The starting design is a nanobody with this sequence: QVQLVETGGGLVQPGGSLRLSCTASGFTKRIYVMTWYRQAPGKQRELVAVISSVDGESNYTDSVRGRFTISRDNTKNMVYLQMNSLKPEDTAVYYCNVLGHNSWGQGTQVTVSS

Its target is the chemotaxis protein CheX from a Methylococcales bacterium: MSEQLDDSIVRVCDAVMSATTSHFLVSLKIKFLSSSTDFGEINELKLRNLTAVIGMSGPVSALVAFSFDLALADHLLAIETEGLDIPADEKDFYRLDMIAETVNIVLGHCTKSLAKLGYPVGLSPPIVLEDAGKLRRPKGAVFSSISHNTSYGVLDVIFITPPDLYGENLSISE

Backbone model:
């Protein structure tokens, strides 16, 4: 039972990591200078300036969070809006929409890869949080994270899975 | 312990080819996302190629796309980088790694004469 769950979550994590790396490398032209993982026992994780949270359903239920330093998010926005006049009072909304779109694109590629291997997953709409503080580990949940360093700031990719018996809702505190 | 050993570097003329090899050992998990990075003199280390652990899809930076090919042998935890049409700009120390692993091997020097 637990070995089957572990195998499925590893495949999902690897698919998300690969799709993220490929999207940044190919579409965004953003180089990862280094990356590091944390699979240890973390009880809380500090979120960066902008965080998109997406639910995954299917063979494994999981939440995936993409957490961006503000400078990185601003760079992404500049890429998306090059040659466009963005009203200054609307820039914050465009940034949030851009973060959500980026994550939808990455996870869309991820679901295609997983479907080819017989692991079809559904995705929720992303919820984007601004300066949300920190993420506390729910009882029995497992955190896995990877941090990607770029010239523009850090992207964290965080996986939150329910426990083998029962999962608890993600709690966010400030 | 995890060990990463890169081999196959050397001195080559512009337009030449090299094949780099990476032996990875000590990883307890069966499959990992594998990468090649490079570090040119005076520059930060940068990712140049990635290969998916789940479906074998590979991707590259624009500067090497069409010239470099990453591949792997899943049964031996070996990764390769075939480098064709080499340019002086490709001169760097090349490192393989598991994506997210925070220790590095010694790397292998690739020098393309100008």
């Amino acid at each position: 039972m637990s070995e089957q769950l572990d195998d499925s979550i590893v495949r999902v994590c690897d698919a998300v990591m690969s799709a993220t790396t490929s999207h940044f490398l190919v579409s965004l032209k953003i180089k990862f200078l280094s990356s590091s993982t944390d699979f240890g026992e973390i009880n809380e994780l500090k979120l960066r300036n902008l965080t998109a949270v997406i639910g995954m359903s299917g063979p494994v239920s999981a939440l995936v969070a993409f957490s961006f330093d503000l400078a990185l998010a601003d760079h992404l926005l500049a890429i998306e809006t090059e040659g466009l006049d963005i009203p200054a009072d609307e820039k914050d909304f465009y940034r949030l929409d851009m973060i959500a779109e980026t994550v939808n694109i990455v996870l869309g590629h991820c679901t295609k890869s997983l479907a080819k291997l017989g692991y079809p997953v559904g995705l929720s709409p992303p919820i984007v949080l601004e300066d949300a503080g920190k993420l506390r580990r729910p009882k029995g949940a497992v955190f896995s994270s990877i941090s990607h360093n770029t010239s523009y700031g850090v992207l964290d990719v965080i996986f939150i899975t329910p426990p083998d018996l029962y999962g608890e809702n993600l709690s966010i505190s400030e | 312990q995890v060990q990463l050993v890169e081999t196959g570097g050397g001195l080559v003329q512009p337009g030449g080819s090299l094949r780099l090899s990476c032996t990875a050992s000590g990883f307890t998990k069966r499959i990992y996302v594998m990468t090649w990075y490079r570090q040119a003199p005076g520059k930060q280390r940068e990712l140049v190629a990635v290969i998916s652990s789940v479906d074998g899809e590979s991707n590259y930076t624009d500067s090497v796309r069409g010239r470099f090919t990453i591949s792997r042998d899943n049964t031996k935890n070996m990764v390769y980088l075939q480098m064709n049409s080499l340019k002086p700009e490709d001169t760097a120390v090349y490192y393989c790694n598991v994506l997210g692993h925070n220790s590095w091997g010694q790397g292998t020097q690739v020098t393309v004469s100008s």

Every structure and every effect on binding described here comes from computation, not experiment. Numbering runs sequentially along each chain, following no antibody scheme.

The nanobody lies across helices and strands of CheX. In CDR1, R30 rests on target V10, and V33 on target D14 and S18. In CDR2, S53, D55 and N59 hydrogen-bond to target D14, S113 and S22, respectively. In CDR3, L99 nestles against target M17, I146 and H148, while G100 bonds backbone to backbone with target T37. Framework residues join in: L47 pairs with the backbone of target F32, and E46 and D62 form salt bridges with target K31 and K29.

Each trial alters the incumbent, the best design so far.

## Trial 1

What follows from changing binder I to Y at position 31 and V to K at position 33?

The pair is predicted to be severely damaging. I31 only grazes target D14, whereas V33 sits against D14 and S18. The variant has no reliable pose, but lysine may be too long for valine's place, despite the acid nearby.

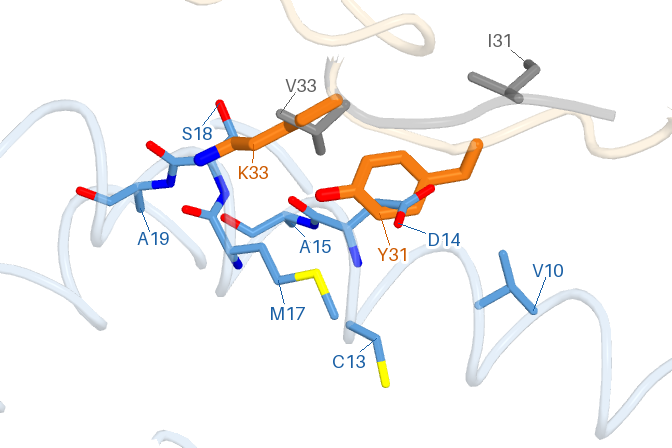
V to K at position 33 and I to Y at position 31 are overlaid on the earlier pose near target D14, M17 and S18, with old side chains gray, new ones orange and target residues blue. Only one of the repeated predictions is pictured each time, with dashes for its possible hydrogen bonds; the text goes by what most predictions agree on, which may be fewer bonds.

## Trial 2

How does the design fare with R to M at position 30, Y to D at 32, V to G at 50 and S to A at 52?

These changes are predicted to be very damaging, and the binder's placement becomes uncertain. Glycine removes the side chain that meets target T21, and aspartate may bring a like charge near target D14. Either could contribute.

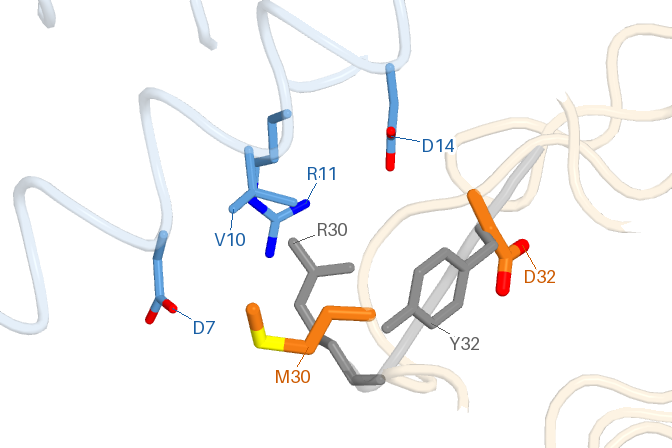
R to M at position 30 and Y to D at position 32 are overlaid on the earlier pose near target V10, R11 and D14.

## Trial 3

What about I to L at position 31 with S to Y at position 52?

A strongly damaging effect is predicted, with no dependable pose. Both original contacts are light, I31 with target D14 and S52 with target S18. Light contact need not mean spare room, and tyrosine may crowd the helix.

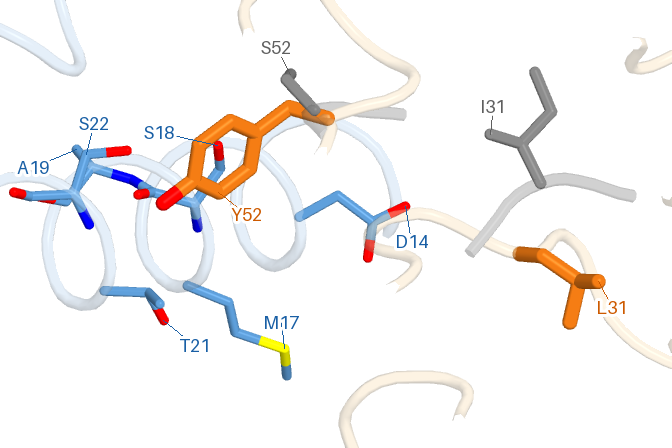
S to Y at position 52 and I to L at position 31 are overlaid on the earlier pose beside target D14, S18 and S22.

## Trial 4

What do S to R at position 52 and G to S at position 100 do?

They are predicted to be highly damaging. G100 holds its backbone against target T37, an approach that even a small side chain might hinder. Without a trustworthy pose, arginine near target S18 is equally suspect.

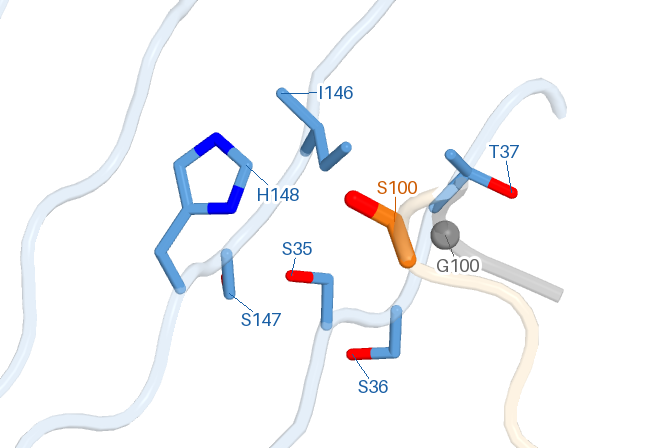
G to S at position 100 is overlaid on the earlier pose near target S35, T37 and I146.

## Trial 5

How do V to I at position 50, S to I at 52, V to A at 54 and L to S at 99 combine?

The combination is predicted to be severely damaging and yields no convincing pose. V54 covers target A15 and L117, and L99 covers target M17, I146 and H148. Shrinking both plausibly sacrifices nonpolar packing.

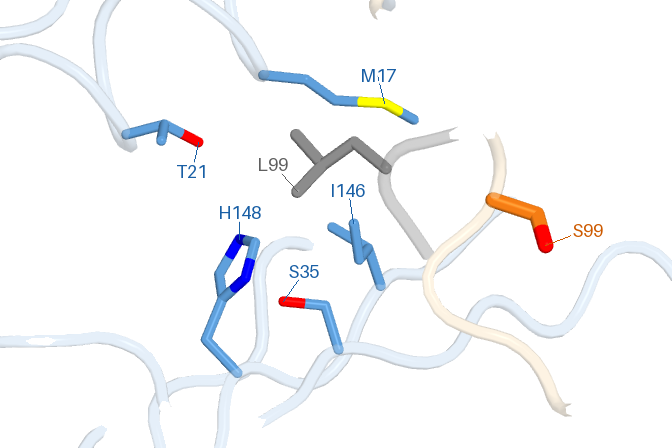
L to S at position 99 is overlaid on the earlier pose among target M17, I146 and H148.

## Trial 6

What comes of S to H at position 52 and V to H at position 54?

The predicted effect is very damaging. Two polar rings replace compact side chains beside target S18, A15 and L117. They may not fit, though the variant's contacts are too uncertain to tell.

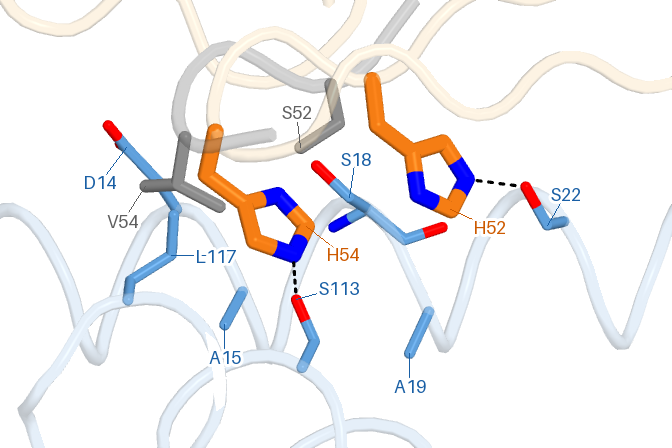
V to H at position 54 and S to H at position 52 appear with target A15, S18 and L117.

## Trial 7

What happens with R to Y at position 30, I to H at 31, E to N at 57 and L to Y at 99?

This set is predicted to be strongly damaging, leaving no clear pose. E57 has no stable contact to lose. The new rings seem likelier causes, particularly where R30 meets target V10 and L99 meets target M17 and I146.

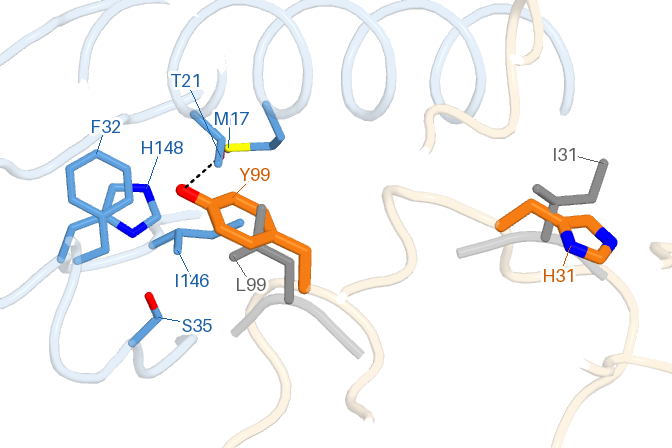
L to Y at position 99 and I to H at position 31 appear with target M17, I146 and H148.

## Trial 8

How does the incumbent respond to R to T at position 30 and G to Y at position 100?

The changes are predicted to be highly damaging, and no firm pose emerges. Threonine may fall short of target V10, while tyrosine could push the binder's backbone away from target T37.

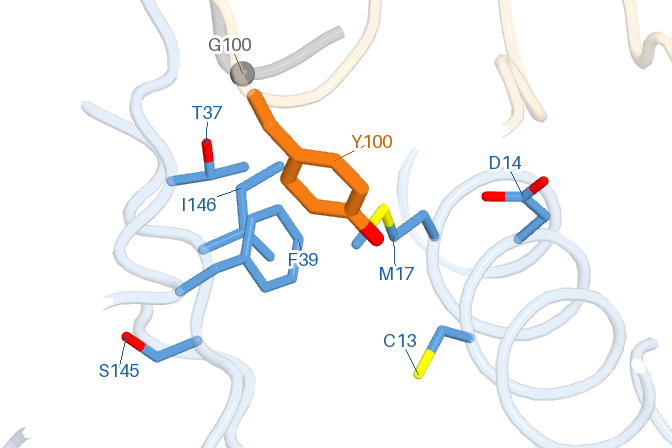
G to Y at position 100 is overlaid on the earlier pose near target M17, T37 and F39.

## Trial 9

What is the effect of D to Y at position 55 and G to N at position 100?

It is predicted to be severely damaging. Both original residues make hydrogen bonds, D55 to target S113 and G100 to target T37. Added bulk might disrupt either, but there is no reliable pose to check.

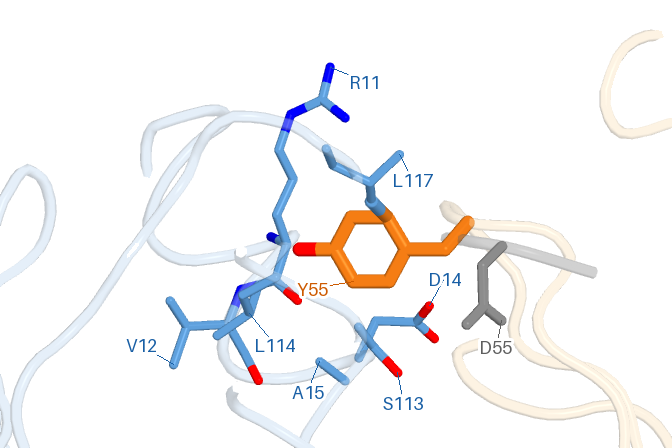
D to Y at position 55 appears with target A15, S113 and L117.

## Trial 10

Where do V to L at position 33 and S to R at position 53 lead?

A very damaging result is predicted, with the pose unresolved. V33 and S53 both touch target D14, the serine through a hydrogen bond. Arginine could in principle pair with that acid, but these close quarters may suit only short side chains.

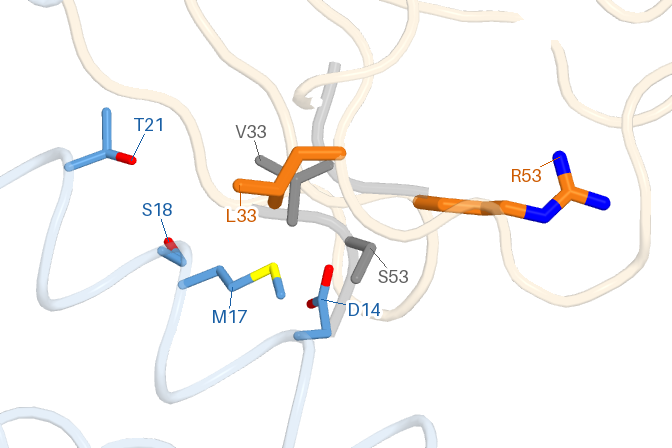
V to L at position 33 and S to R at position 53 appear with target D14, M17 and S18.

## Trial 11

What results from K to S at binder position 29, Y to N at 32, H to N at 101 and N to S at 102?

The set is predicted to be strongly advantageous, and this variant replaces the starting design as the incumbent. Where Y32 only brushes target D14, N32 makes a hydrogen bond to it involving the backbone. S102 sits more closely on target S36 than N102 does. S29 newly grazes target F39, and position 101 stays in light contact with target S35.

Elsewhere, R30 gains packing against target F39, and I31 against target M17 and I146, while S53 loses its packing on target D14. Smaller side chains may let both loops settle closer, though no single change can take the credit.

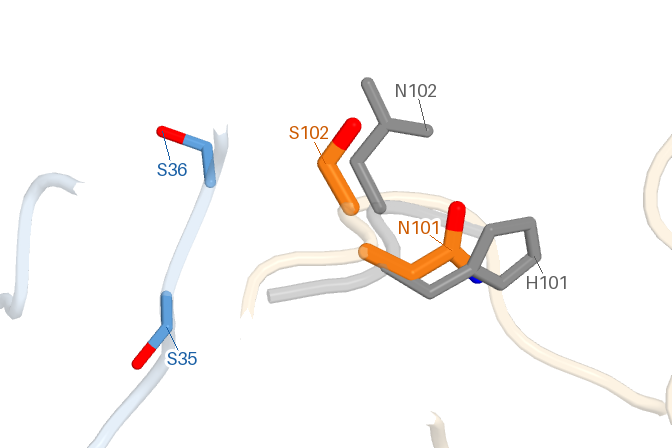
N to S at position 102 and H to N at position 101 appear beside target S35 and S36.

## Trial 12

How do I to T at position 31 and L to I at position 99 fare?

They are predicted to be advantageous, and both are carried forward. T31 keeps contact with target I146 but gives up M17 and F39. I99 retains target M17 and I146 and trades H148 for T21, while neighboring G100 gains a backbone hydrogen bond to target S35. Isoleucine branches nearer the backbone than leucine and may fit better between helix and strands, although its effect is not isolated.

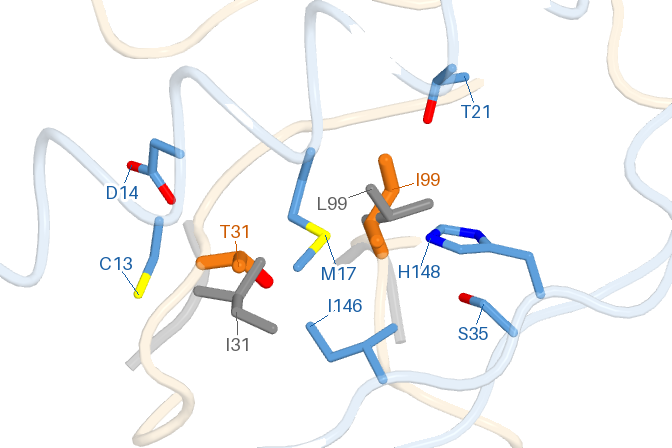
L to I at position 99 and I to T at position 31 appear with target M17, T21 and I146.

## Trial 13

What about T to N at position 28 with I to V at position 99?

This pair is predicted to be damaging, so the incumbent stands. Neither residue at position 28 makes a lasting contact. V99, one carbon smaller, still meets target M17 and I146 but no longer reaches T21. Binder T61 also loses contact with target L25, and S102 loses a backbone bond with target S35. Valine's shorter reach is the likelier cause.

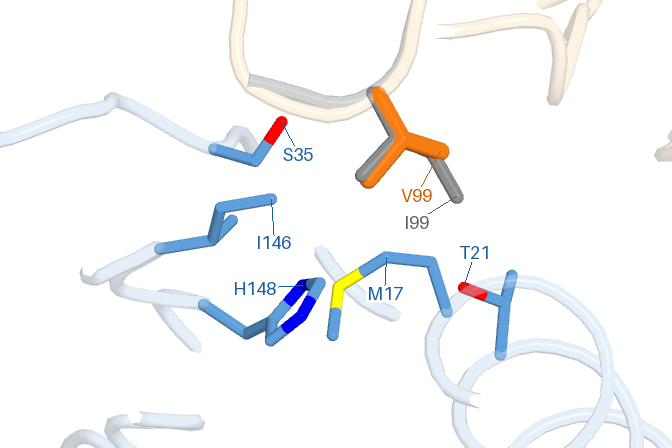
I to V at position 99 appears with target M17, T21 and I146.

## Trial 14

What follows from T to S at position 31 and S to A at position 58?

An advantageous effect is predicted, and both changes enter the incumbent. Position 31 exchanges packing on target I146 for a hydrogen bond to target D14, whose carboxylate is a natural partner for a hydroxyl. Position 58 has no stable target contact before or after, so the contacts cannot explain any part it plays.

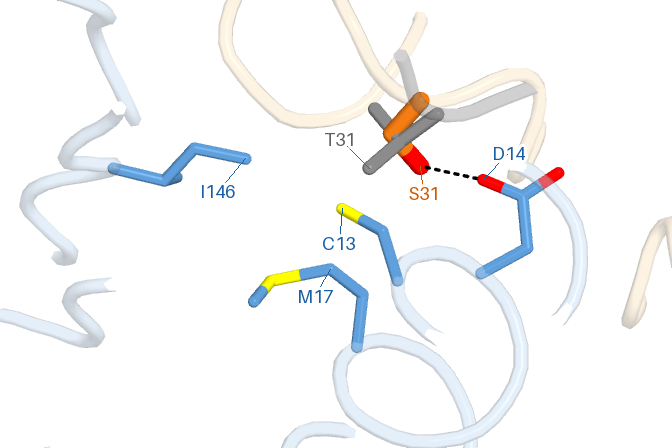
T to S at position 31 appears with target D14, M17 and I146.

## Trial 15

What happens with T to V at position 28, S to R at 31, S to A at 52 and G to P at 100?

These changes are predicted to be severely damaging, give no credible pose and are dropped. In the incumbent, S31 hydrogen-bonds to target D14, S52 to target S18, and the G100 backbone to target S35 and T37. Alanine lacks a hydroxyl, proline lacks a backbone NH, and arginine is far longer than serine, so several bonds may fail together.

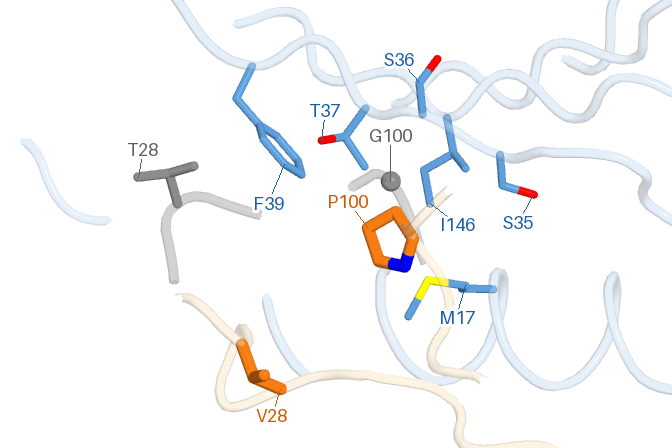
G to P at position 100 and T to V at position 28 appear with target S35, T37 and F39.

## What the predictions favor

The best design comes from trial 14 and includes the changes from trials 11 and 12: QVQLVETGGGLVQPGGSLRLSCTASGFTSRSNVMTWYRQAPGKQRELVAVISSVDGEANYTDSVRGRFTISRDNTKNMVYLQMNSLKPEDTAVYYCNVIGNSSWGQGTQVTVSS

Its modelled interface is confident, and it is predicted to be far better than the start.

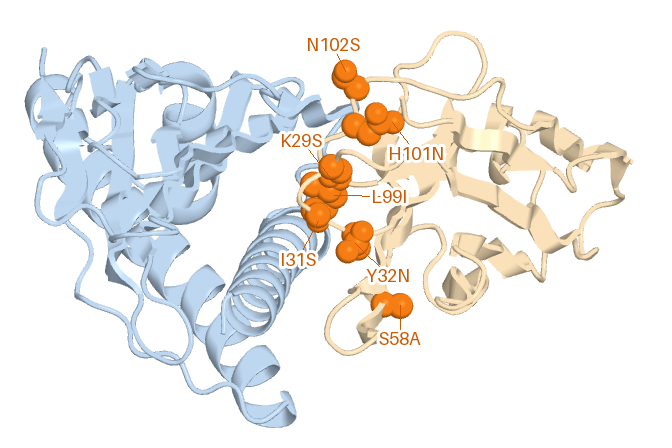
The final complex shows the target in pale blue and the binder in pale orange, with side chains that differ from the start as orange spheres.

Along the target helix, the predictions favor small polar binder residues: S31, N32 and S53 bonding to target D14, S52 to target S18, and N59 to target S22. Valines at binder positions 33, 50 and 54 supply compact packing, and D55 pairs with target S113 and K116.

Toward the strands, they favor isoleucine at binder position 99, spanning target M17, T21 and I146, with G100 and S102 making backbone bonds to target S35 and T37. The untested framework adds packing through Y37, Q44, L47 and W104, and salt bridges through E46 and D62.

They disfavor variants that enlarge binder position 33, put rings or arginine at 31, shrink 99, or replace S52 or G100. Because these changes always come with others, each is a caution rather than an isolated effect.